# Mutating a minibinder against a deazaflavin-dependent oxidoreductase

This site poses a mixed chemical problem: a binder must cover greasy helical surfaces while accommodating exposed backbone and basic loops, whose polar groups are costly to bury without partners. The target is a deazaflavin-dependent oxidoreductase of the nitroreductase family, from Geodermatophilaceae.

Target sequence: MPAAFAVTNRLANPVLRRVLRSPLGARVGRRLAVVRYTGRRTGRPHELVVQYVRDGSTVWILVGAAERKTWWRNLTEPADVELWVAGAHLRARAVAVEGDAAGLATYRAVVPAAPADPAGVVLVRADVVAG

The 67-residue minibinder has two helices and a long tail.

Starting sequence: SRWERIQRRLRRMIARVHRALRRARRRGDERTRRRLKRIAAILSAMLIIVLAETGDDVSVVINSEDD

The predicted pose of the binder on its target:
């Protein structure tokens, strides 16, 4: 990634969150979602923008460069989260899984540029809860 | 292709904004820096949306360092 692109991406997150949580999310967020989860130790809510692939009632989220990130560690055990996906506000049960070949294959069918080798790859599997 | 043209245009606009930000920083022009940062944020969000729509992996970029 060019250095200029990397710097401005931190600035893009608030804009993306606002758009994706709004009705415009149905039109511009077919590949991007907002996840709201609770920090396990602090009880505080956190939100962030993710890239996702939906397969029926399951939403797969790739944690890029997972070794440099901590947010997914809040989901090493299943937890309730909120999602804003394609303009819909959803509840889901989410868990981080590592090395999940089937989940990664599902993800790669939509995002071919994603890592090919499941070793060391972290996905968050979010199963949408009815009601 | 259409995707390549849109991406190239957004990247050029972002590069121009970054050059203007550097100039504003050297002058100490904080009002201009704030305006340019907002413009950069919007352009970067648009680029991320375009990249994700075309099947690129943006997962590293969109929540890097924000964790």
């Amino acid at each position: 990634m060019p250095a200029a692109f990397a710097v401005t991406n931190r600035l893009a997150n608030p804009v993306l969150r606002r758009v994706l949580r709004s009705p415009l999310g149905a039109r511009v967020g077919r590949r991007l979602a907002v996840v709201r989860y609770t920090g396990r130790r602090t009880g505080r809510p956190h939100e962030l923008v993710v890239q996702y692939v939906r397969d029926g009632s399951t939403v797969w989220i790739l944690v890029g460069a997972a070794e440099r990130k901590t947010w997914w560690r809040n989901l090493t055990e299943p937890a309730d989260v909120e999602l804003w996906v394609a303009g819909a506000h959803l509840r889901a049960r989410a868990v981080a899984v590592e090395g999940d070949a089937a989940g990664l294959a599902t993800y790669r069918a939509v995002v071919p540029a994603a890592p090919a080798d499941p070793a060391g790859v972290v996905l968050v599997r979010a199963d949408v809860v009815a009601g | 292709s259409r995707w390549e043209r849109i991406q190239r245009r957004l990247r050029r606009m972002i590069a121009r904004v970054h050059r203007a930000l550097r100039r504003a920083r050297r002058r100490g022009d904080e009002r201009t820096r704030r305006r340019l940062k907002r413009i950069a944020a919007i352009l970067s969000a648009m680029l991320i949306i375009v990249l994700a729509e075309t099947g690129d992996d943006v997962s590293v970029v969109i929540n890097s360092e924000d964790d």

All structures and outcomes here are computed predictions, unverified by measurement. Each candidate is built on the current lead, initially the starting design, and its mutations carry forward only if it improves on that lead.

Candidate 1. K37M changes a second-helix lysine resting on target L11, and L51Q changes a leucine with no lasting contact. The pair is predicted to make no difference to binding. Methionine still meets L11 and glutamine finds no steady partner, suggesting that the lysine's charge is dispensable.

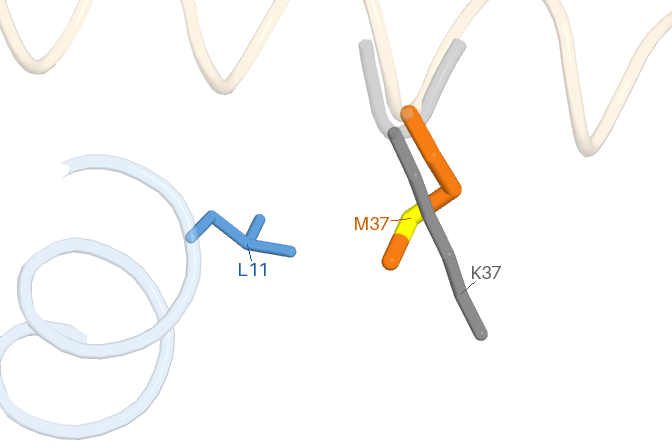
K37M beside target L11, with the old side chain gray, the new one orange and target residues blue. Only one of the repeated predictions is pictured each time, with dashes for its possible hydrogen bonds; the description keeps to bonds found in a majority of the models.

Candidate 2. A41M enlarges a helical alanine on target L11, while S59N replaces a tail serine that touches target L62 and hydrogen-bonds with Q51, G64 and K69. Versus the current lead, predicted binding is about equal. Methionine additionally reaches target P14 and V15, but the tail loses contact with target G64, A65 and A114, perhaps cancelling any benefit.

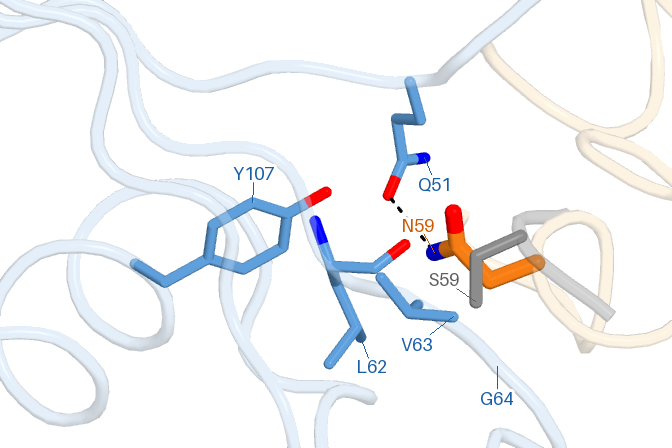
S59N with target Q51, L62, V63, G64 and Y107.

Candidate 3. S59N returns with A52Q, at a helical alanine lying against target R31 and L32. The computed outcome is a loss. Glutamine bonds to the R31 backbone, while the tail again sheds contacts. Since S59N is tolerated in candidate 2, suspicion falls on the added bulk at binder position 52.

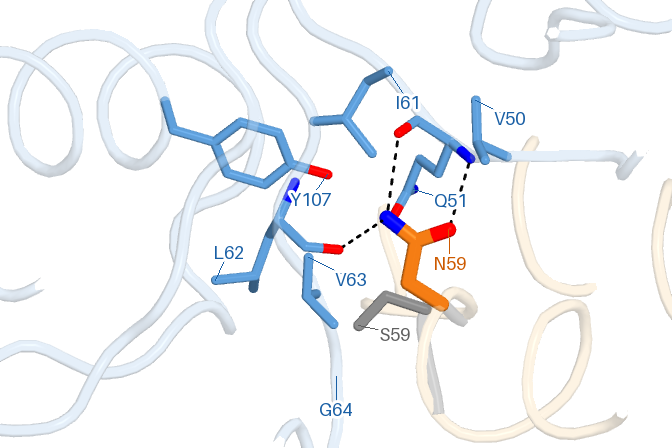
S59N with target V50, Q51, I61, L62 and G64.

Candidate 4. K37M, over target L11, is paired with D66E, at a tail aspartate grazing target N13. No effect on affinity is expected. Methionine keeps L11 and glutamate settles on target T70, a contact that seems to add little.

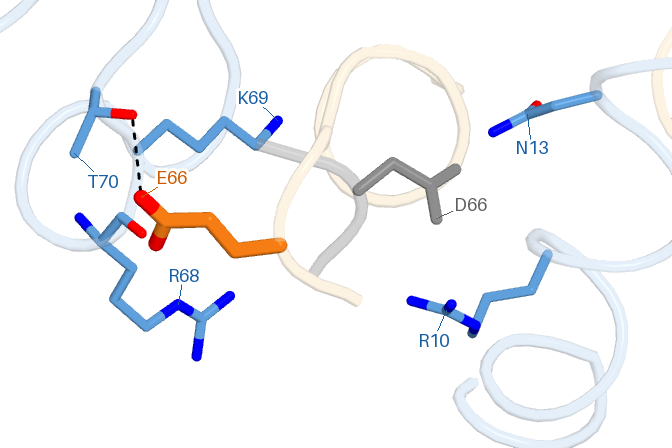
D66E with target R10, N13, R68, K69 and T70.

Candidate 5. V60L alters a tail valine on target G64 and A65, and D67Y replaces the final aspartate, which meets target T70 and W71. They leave an equally good binder in the model. Leucine keeps the same partners, while tyrosine retains only W71, so the extra bulk reaches nothing new.

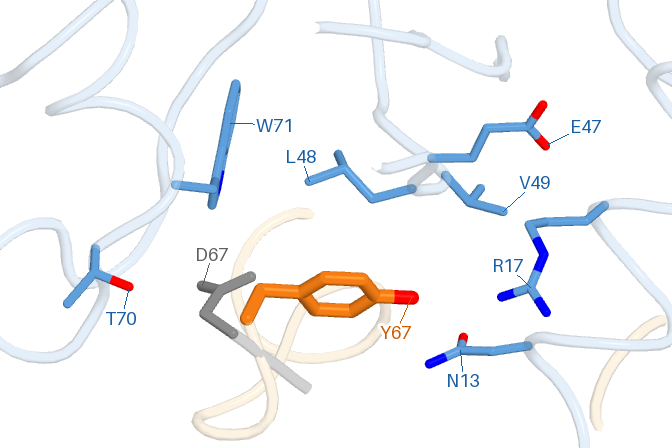
D67Y with target N13, R17, L48, T70 and W71.

Candidate 6. A41V, A45G and A52T change helical alanines facing, respectively, target L11, the V15/L16 patch and the R31/L32 patch. Together they make the design bind worse, by prediction. Valine and threonine add contacts, but glycine only skims the target. Lost packing, a floppier helix or crowding at binder position 52 could each contribute.

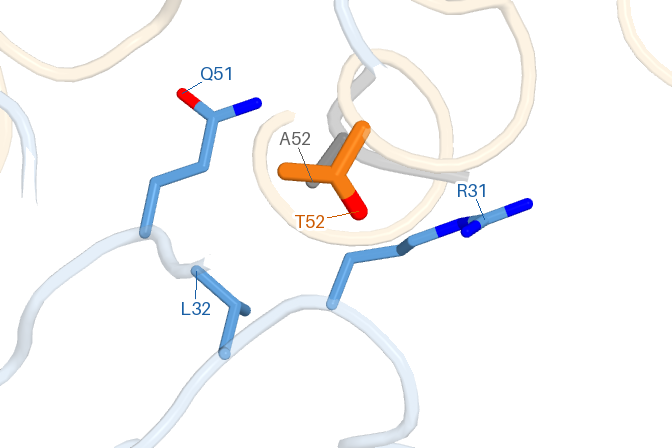
A52T with target R31, L32 and Q51.

Candidate 7. In the tail, D57N alters a contact with target A113 and A114, I62V one with target V49 through Q51, and N63D hydrogen bonds to target V49 and K69. Modelled binding matches the current lead. The new aspartate forms a salt bridge with K69, but binder S59 loses its bonds to target G64 and K69, possibly an even trade.

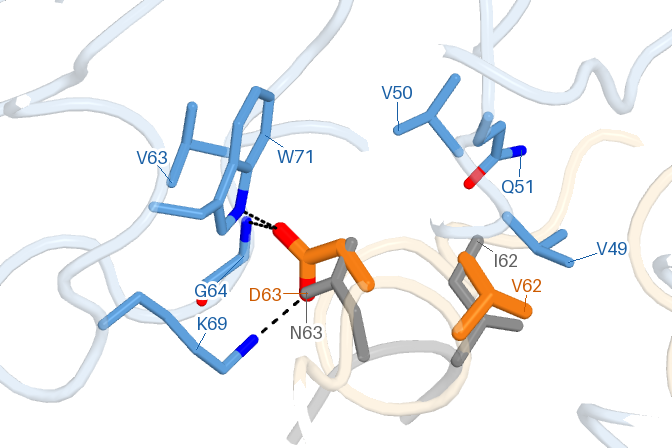
N63D and I62V with target V49, V50, G64, K69 and W71.

Candidate 8. S44N changes a helical serine on target T8, E65D an unengaged tail glutamate, and D67I the aspartate at target T70 and W71. The predicted result is a wash. Asparagine bonds to the T8 backbone, binder D65 bonds to target N13, and isoleucine lets go of W71. Such hydrogen bonds may merely replace those to water.

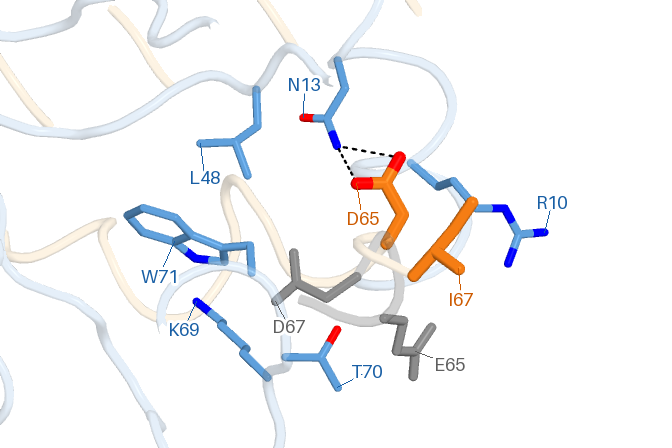
D67I and E65D with target R10, N13, T70 and W71.

Candidate 9. D57M replaces the aspartate against target A113 and A114, and S59W the serine bonded to target Q51, G64 and K69. The expected effect on affinity is detrimental. Methionine has no stable partner, and tryptophan packs without the serine's hydrogen bonds. Binder V58 and V60 also lose interactions, suggesting a displaced tail.

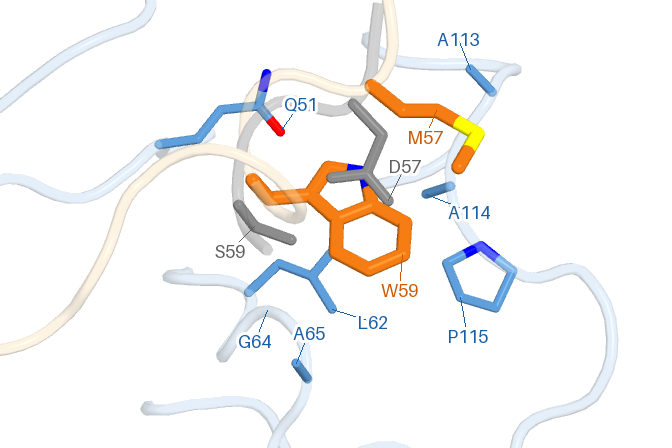
S59W and D57M with target Q51, L62, G64, A113 and A114.

Candidate 10. A41G trims the alanine on target L11, and V61M lengthens a tail valine touching target M1, F5 and N9. They leave a stronger predicted binder, which becomes the current lead. Glycine makes little contact, while methionine lies against M1 and F5 and bonds through its backbone to N9. Binder I62 and N63 gain bonds to target K69 and W71, respectively. The tail may sit better, though neither mutation can be credited alone.

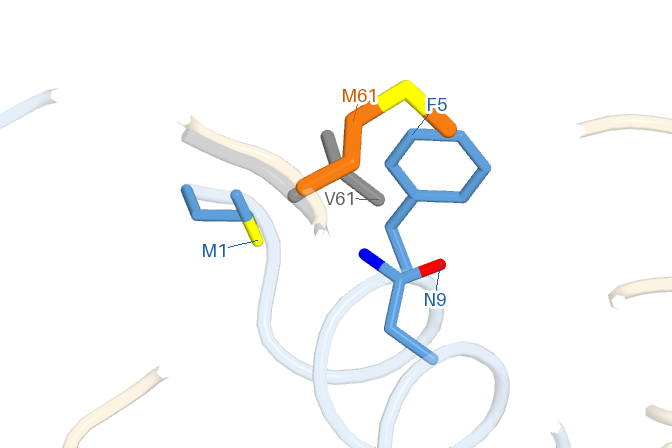
V61M with target M1, F5 and N9.

Candidate 11. S44W replaces the serine on target T8, and V58Q a tail valine held against target Q51 by packing and a backbone bond. These are predicted to make binding far worse. Tryptophan still touches T8, but glutamine disengages, and binder H18, A52 and D56 lose interactions too. The large ring may shift the helix, the tail may lose an anchor, or both.

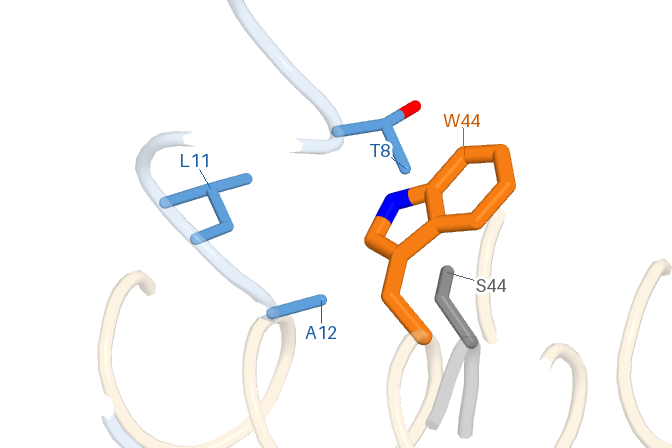
S44W with target T8, L11 and A12.

Candidate 12. H18E changes a first-helix histidine at target A4 and T8, I42V an isoleucine brushing target V15, and N63G the asparagine engaging target L48, V49, K69 and W71. Against the current lead, this is computed to bind about as well. Bonds to T8 and V49 survive, and a new salt bridge from binder D67 to target R17 may offset the missing asparagine.

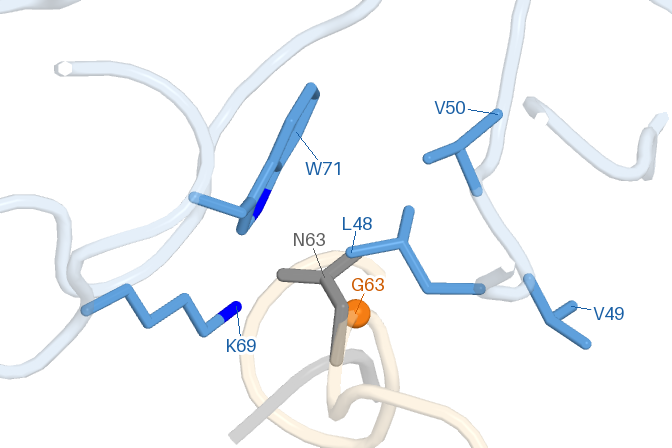
N63G with target L48, V49, V50, K69 and W71.

Candidate 13. E53Y replaces a helical glutamate salt-bridged to target R30, and S59Y the serine bonded to target Q51, G64 and K69. The predicted outcome is a large loss. The salt bridge disappears, as do the serine's bonds to Q51 and G64. Aromatic rings seem poor substitutes for these polar groups, though their separate costs are unknown.

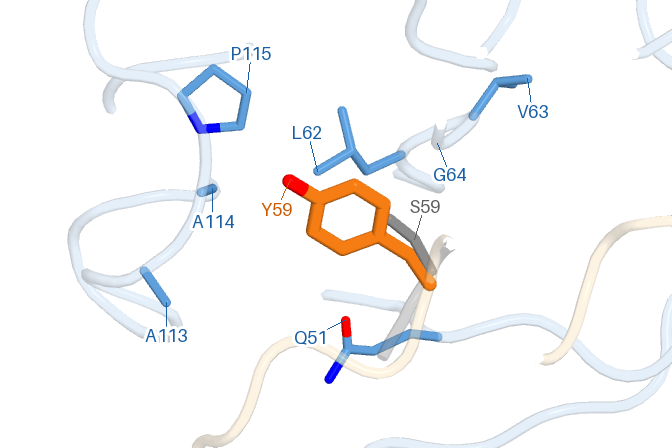
S59Y with target Q51, L62, G64, A113 and A114.

Candidate 14. R11V changes a first-helix arginine just reaching target F5, and G55Y a loop glycine skirting target V110 through A113. The modelled effect on affinity is harmful. Valine now packs against F5, and tyrosine engages target R31 and V110, so the contacts do not explain the result. The loop may need glycine's flexibility.

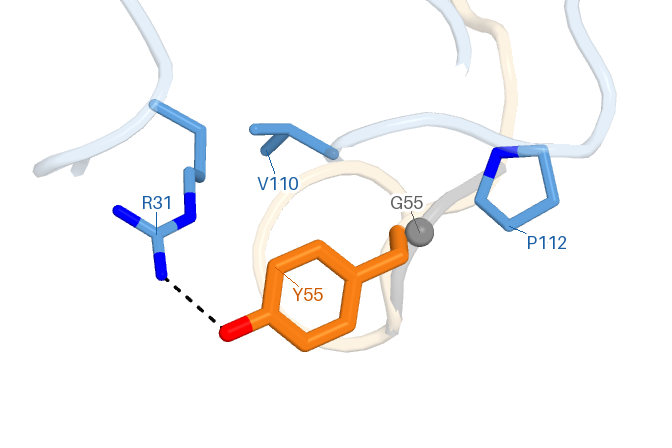
G55Y with target R31, V110 and P112.

Candidate 15. A52K replaces the alanine on target R31 and L32, V60A the valine on target M1, G64 and A65, and E65Q the unengaged glutamate. The model returns a weaker binder. Lysine and glutamine both add hydrogen bonds, but binder A60 keeps only G64, and binder I49 leaves target V28. Crowding at binder position 52 is again plausible.

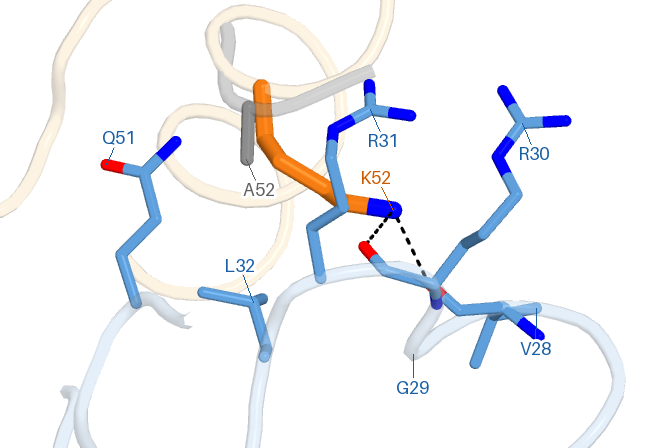
A52K with target V28, R30, R31 and L32.

Candidate 16. A45Y enlarges the alanine on target V15 and L16, D56N changes a residue backbone-bonded to target Q51, and N63L replaces the asparagine bonded to target V49, K69 and W71. Together they make predicted binding much worse. The Q51 bond persists, but leucine loses the asparagine's bonds. Binder A52 and E53 part from target R31 and R30, perhaps because tyrosine props the helix away.

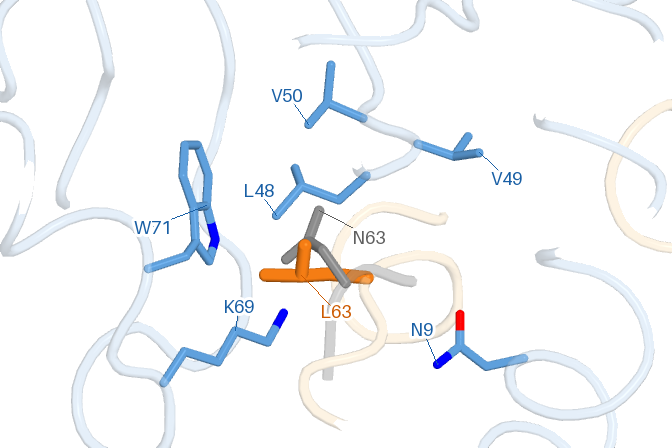
N63L with target N9, L48, V49, K69 and W71.

Candidate 17. H18Q changes the histidine at target A4 and T8, M61V reverts the methionine at target M1, F5 and N9, and N63Q extends the asparagine at target V49, K69 and W71. Predicted binding is level with the current lead. Binder Q18 keeps T8, and Q63 reaches the backbone of target L62 and G64. Valine still covers F5 and N9, so methionine appears nonessential in this combination.

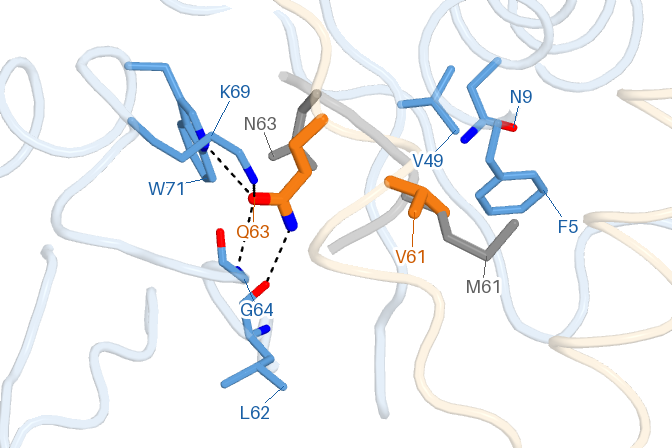
N63Q and M61V with target F5, N9, L62, G64, K69 and W71.

Candidate 18. V60D replaces the valine on target M1, G64 and A65, N63Q extends the same asparagine, and S64I replaces a serine grazing target K69. The computed outcome is a gain, and all three join the current lead. Aspartate forms salt bridges with target R68 and K69, glutamine bonds to target L62, G64 and W71, and isoleucine rests on target N9, R10 and N13. Because N63Q brings no net gain in candidate 17, the charge pairing and new packing are likelier contributors, though neither is isolated.

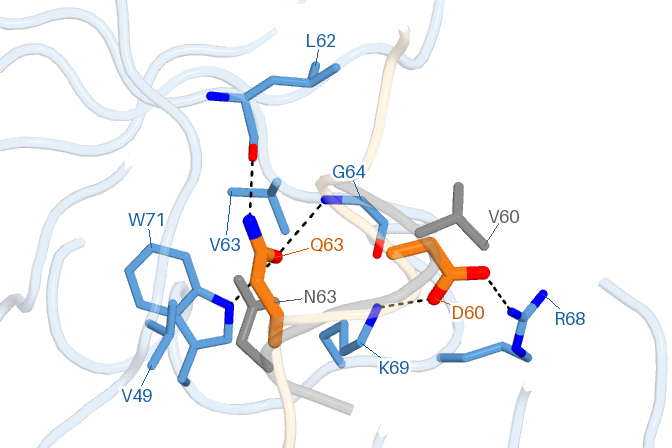
N63Q and V60D with target L62, G64, R68, K69 and W71.

Candidate 19. E53A changes the glutamate paired with target R30, D60F the aspartate paired with target R68 and K69, and I62V the isoleucine at target N13 and V49 through Q51. The expected effect on affinity is unfavorable. Those salt bridges vanish, and valine keeps only V49 and V50. Lost charge pairing is a likely cause, possibly compounded by reduced packing.

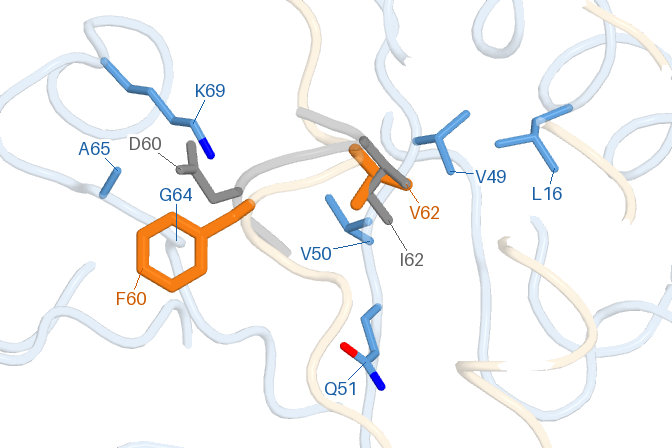
I62V and D60F with target V49, V50, Q51, G64, A65 and K69.

The best design overall is candidate 18, carrying A41G, V60D, V61M, N63Q and S64I. It is predicted to bind far better than the start, and its interface is modelled with confidence.

Final sequence: SRWERIQRRLRRMIARVHRALRRARRRGDERTRRRLKRIAGILSAMLIIVLAETGDDVSDMIQIEDD

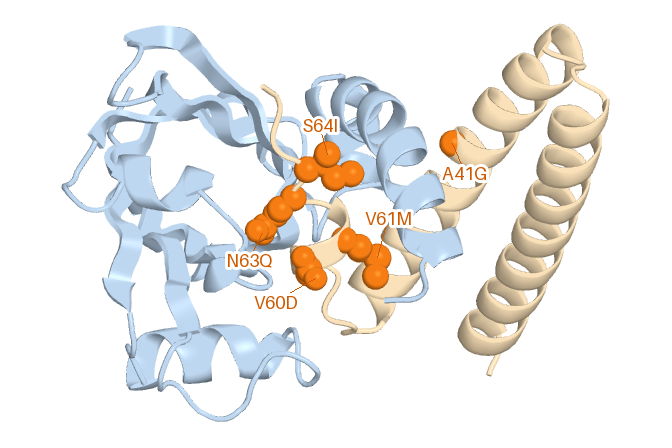
The final complex, with the target pale blue, the binder pale orange and side chains that differ from the start as orange spheres.

The predictions favor a second helix that lies close to the target, with small residues at binder positions 44, 45 and 52 and isoleucines at 48 and 49 covering target L16. They also favor acids facing the basic loops: binder E53 for target R30, and binder D60 for target R68 and K69.

In the tail, the favored pattern keeps binder D56, V58 and a compact polar residue at 59 backbone-bonded to target Q51, with hydrophobic side chains at 61, 62 and 64. Glutamine suits binder position 63, although several residues are tolerated there. The changes to avoid, all inferred from combined mutations, are aromatic rings at binder positions 44, 45, 55 and 59, enlargement at 52, and removal of the paired acids. Extra contacts alone do not reliably improve predicted binding, especially when existing ones are lost.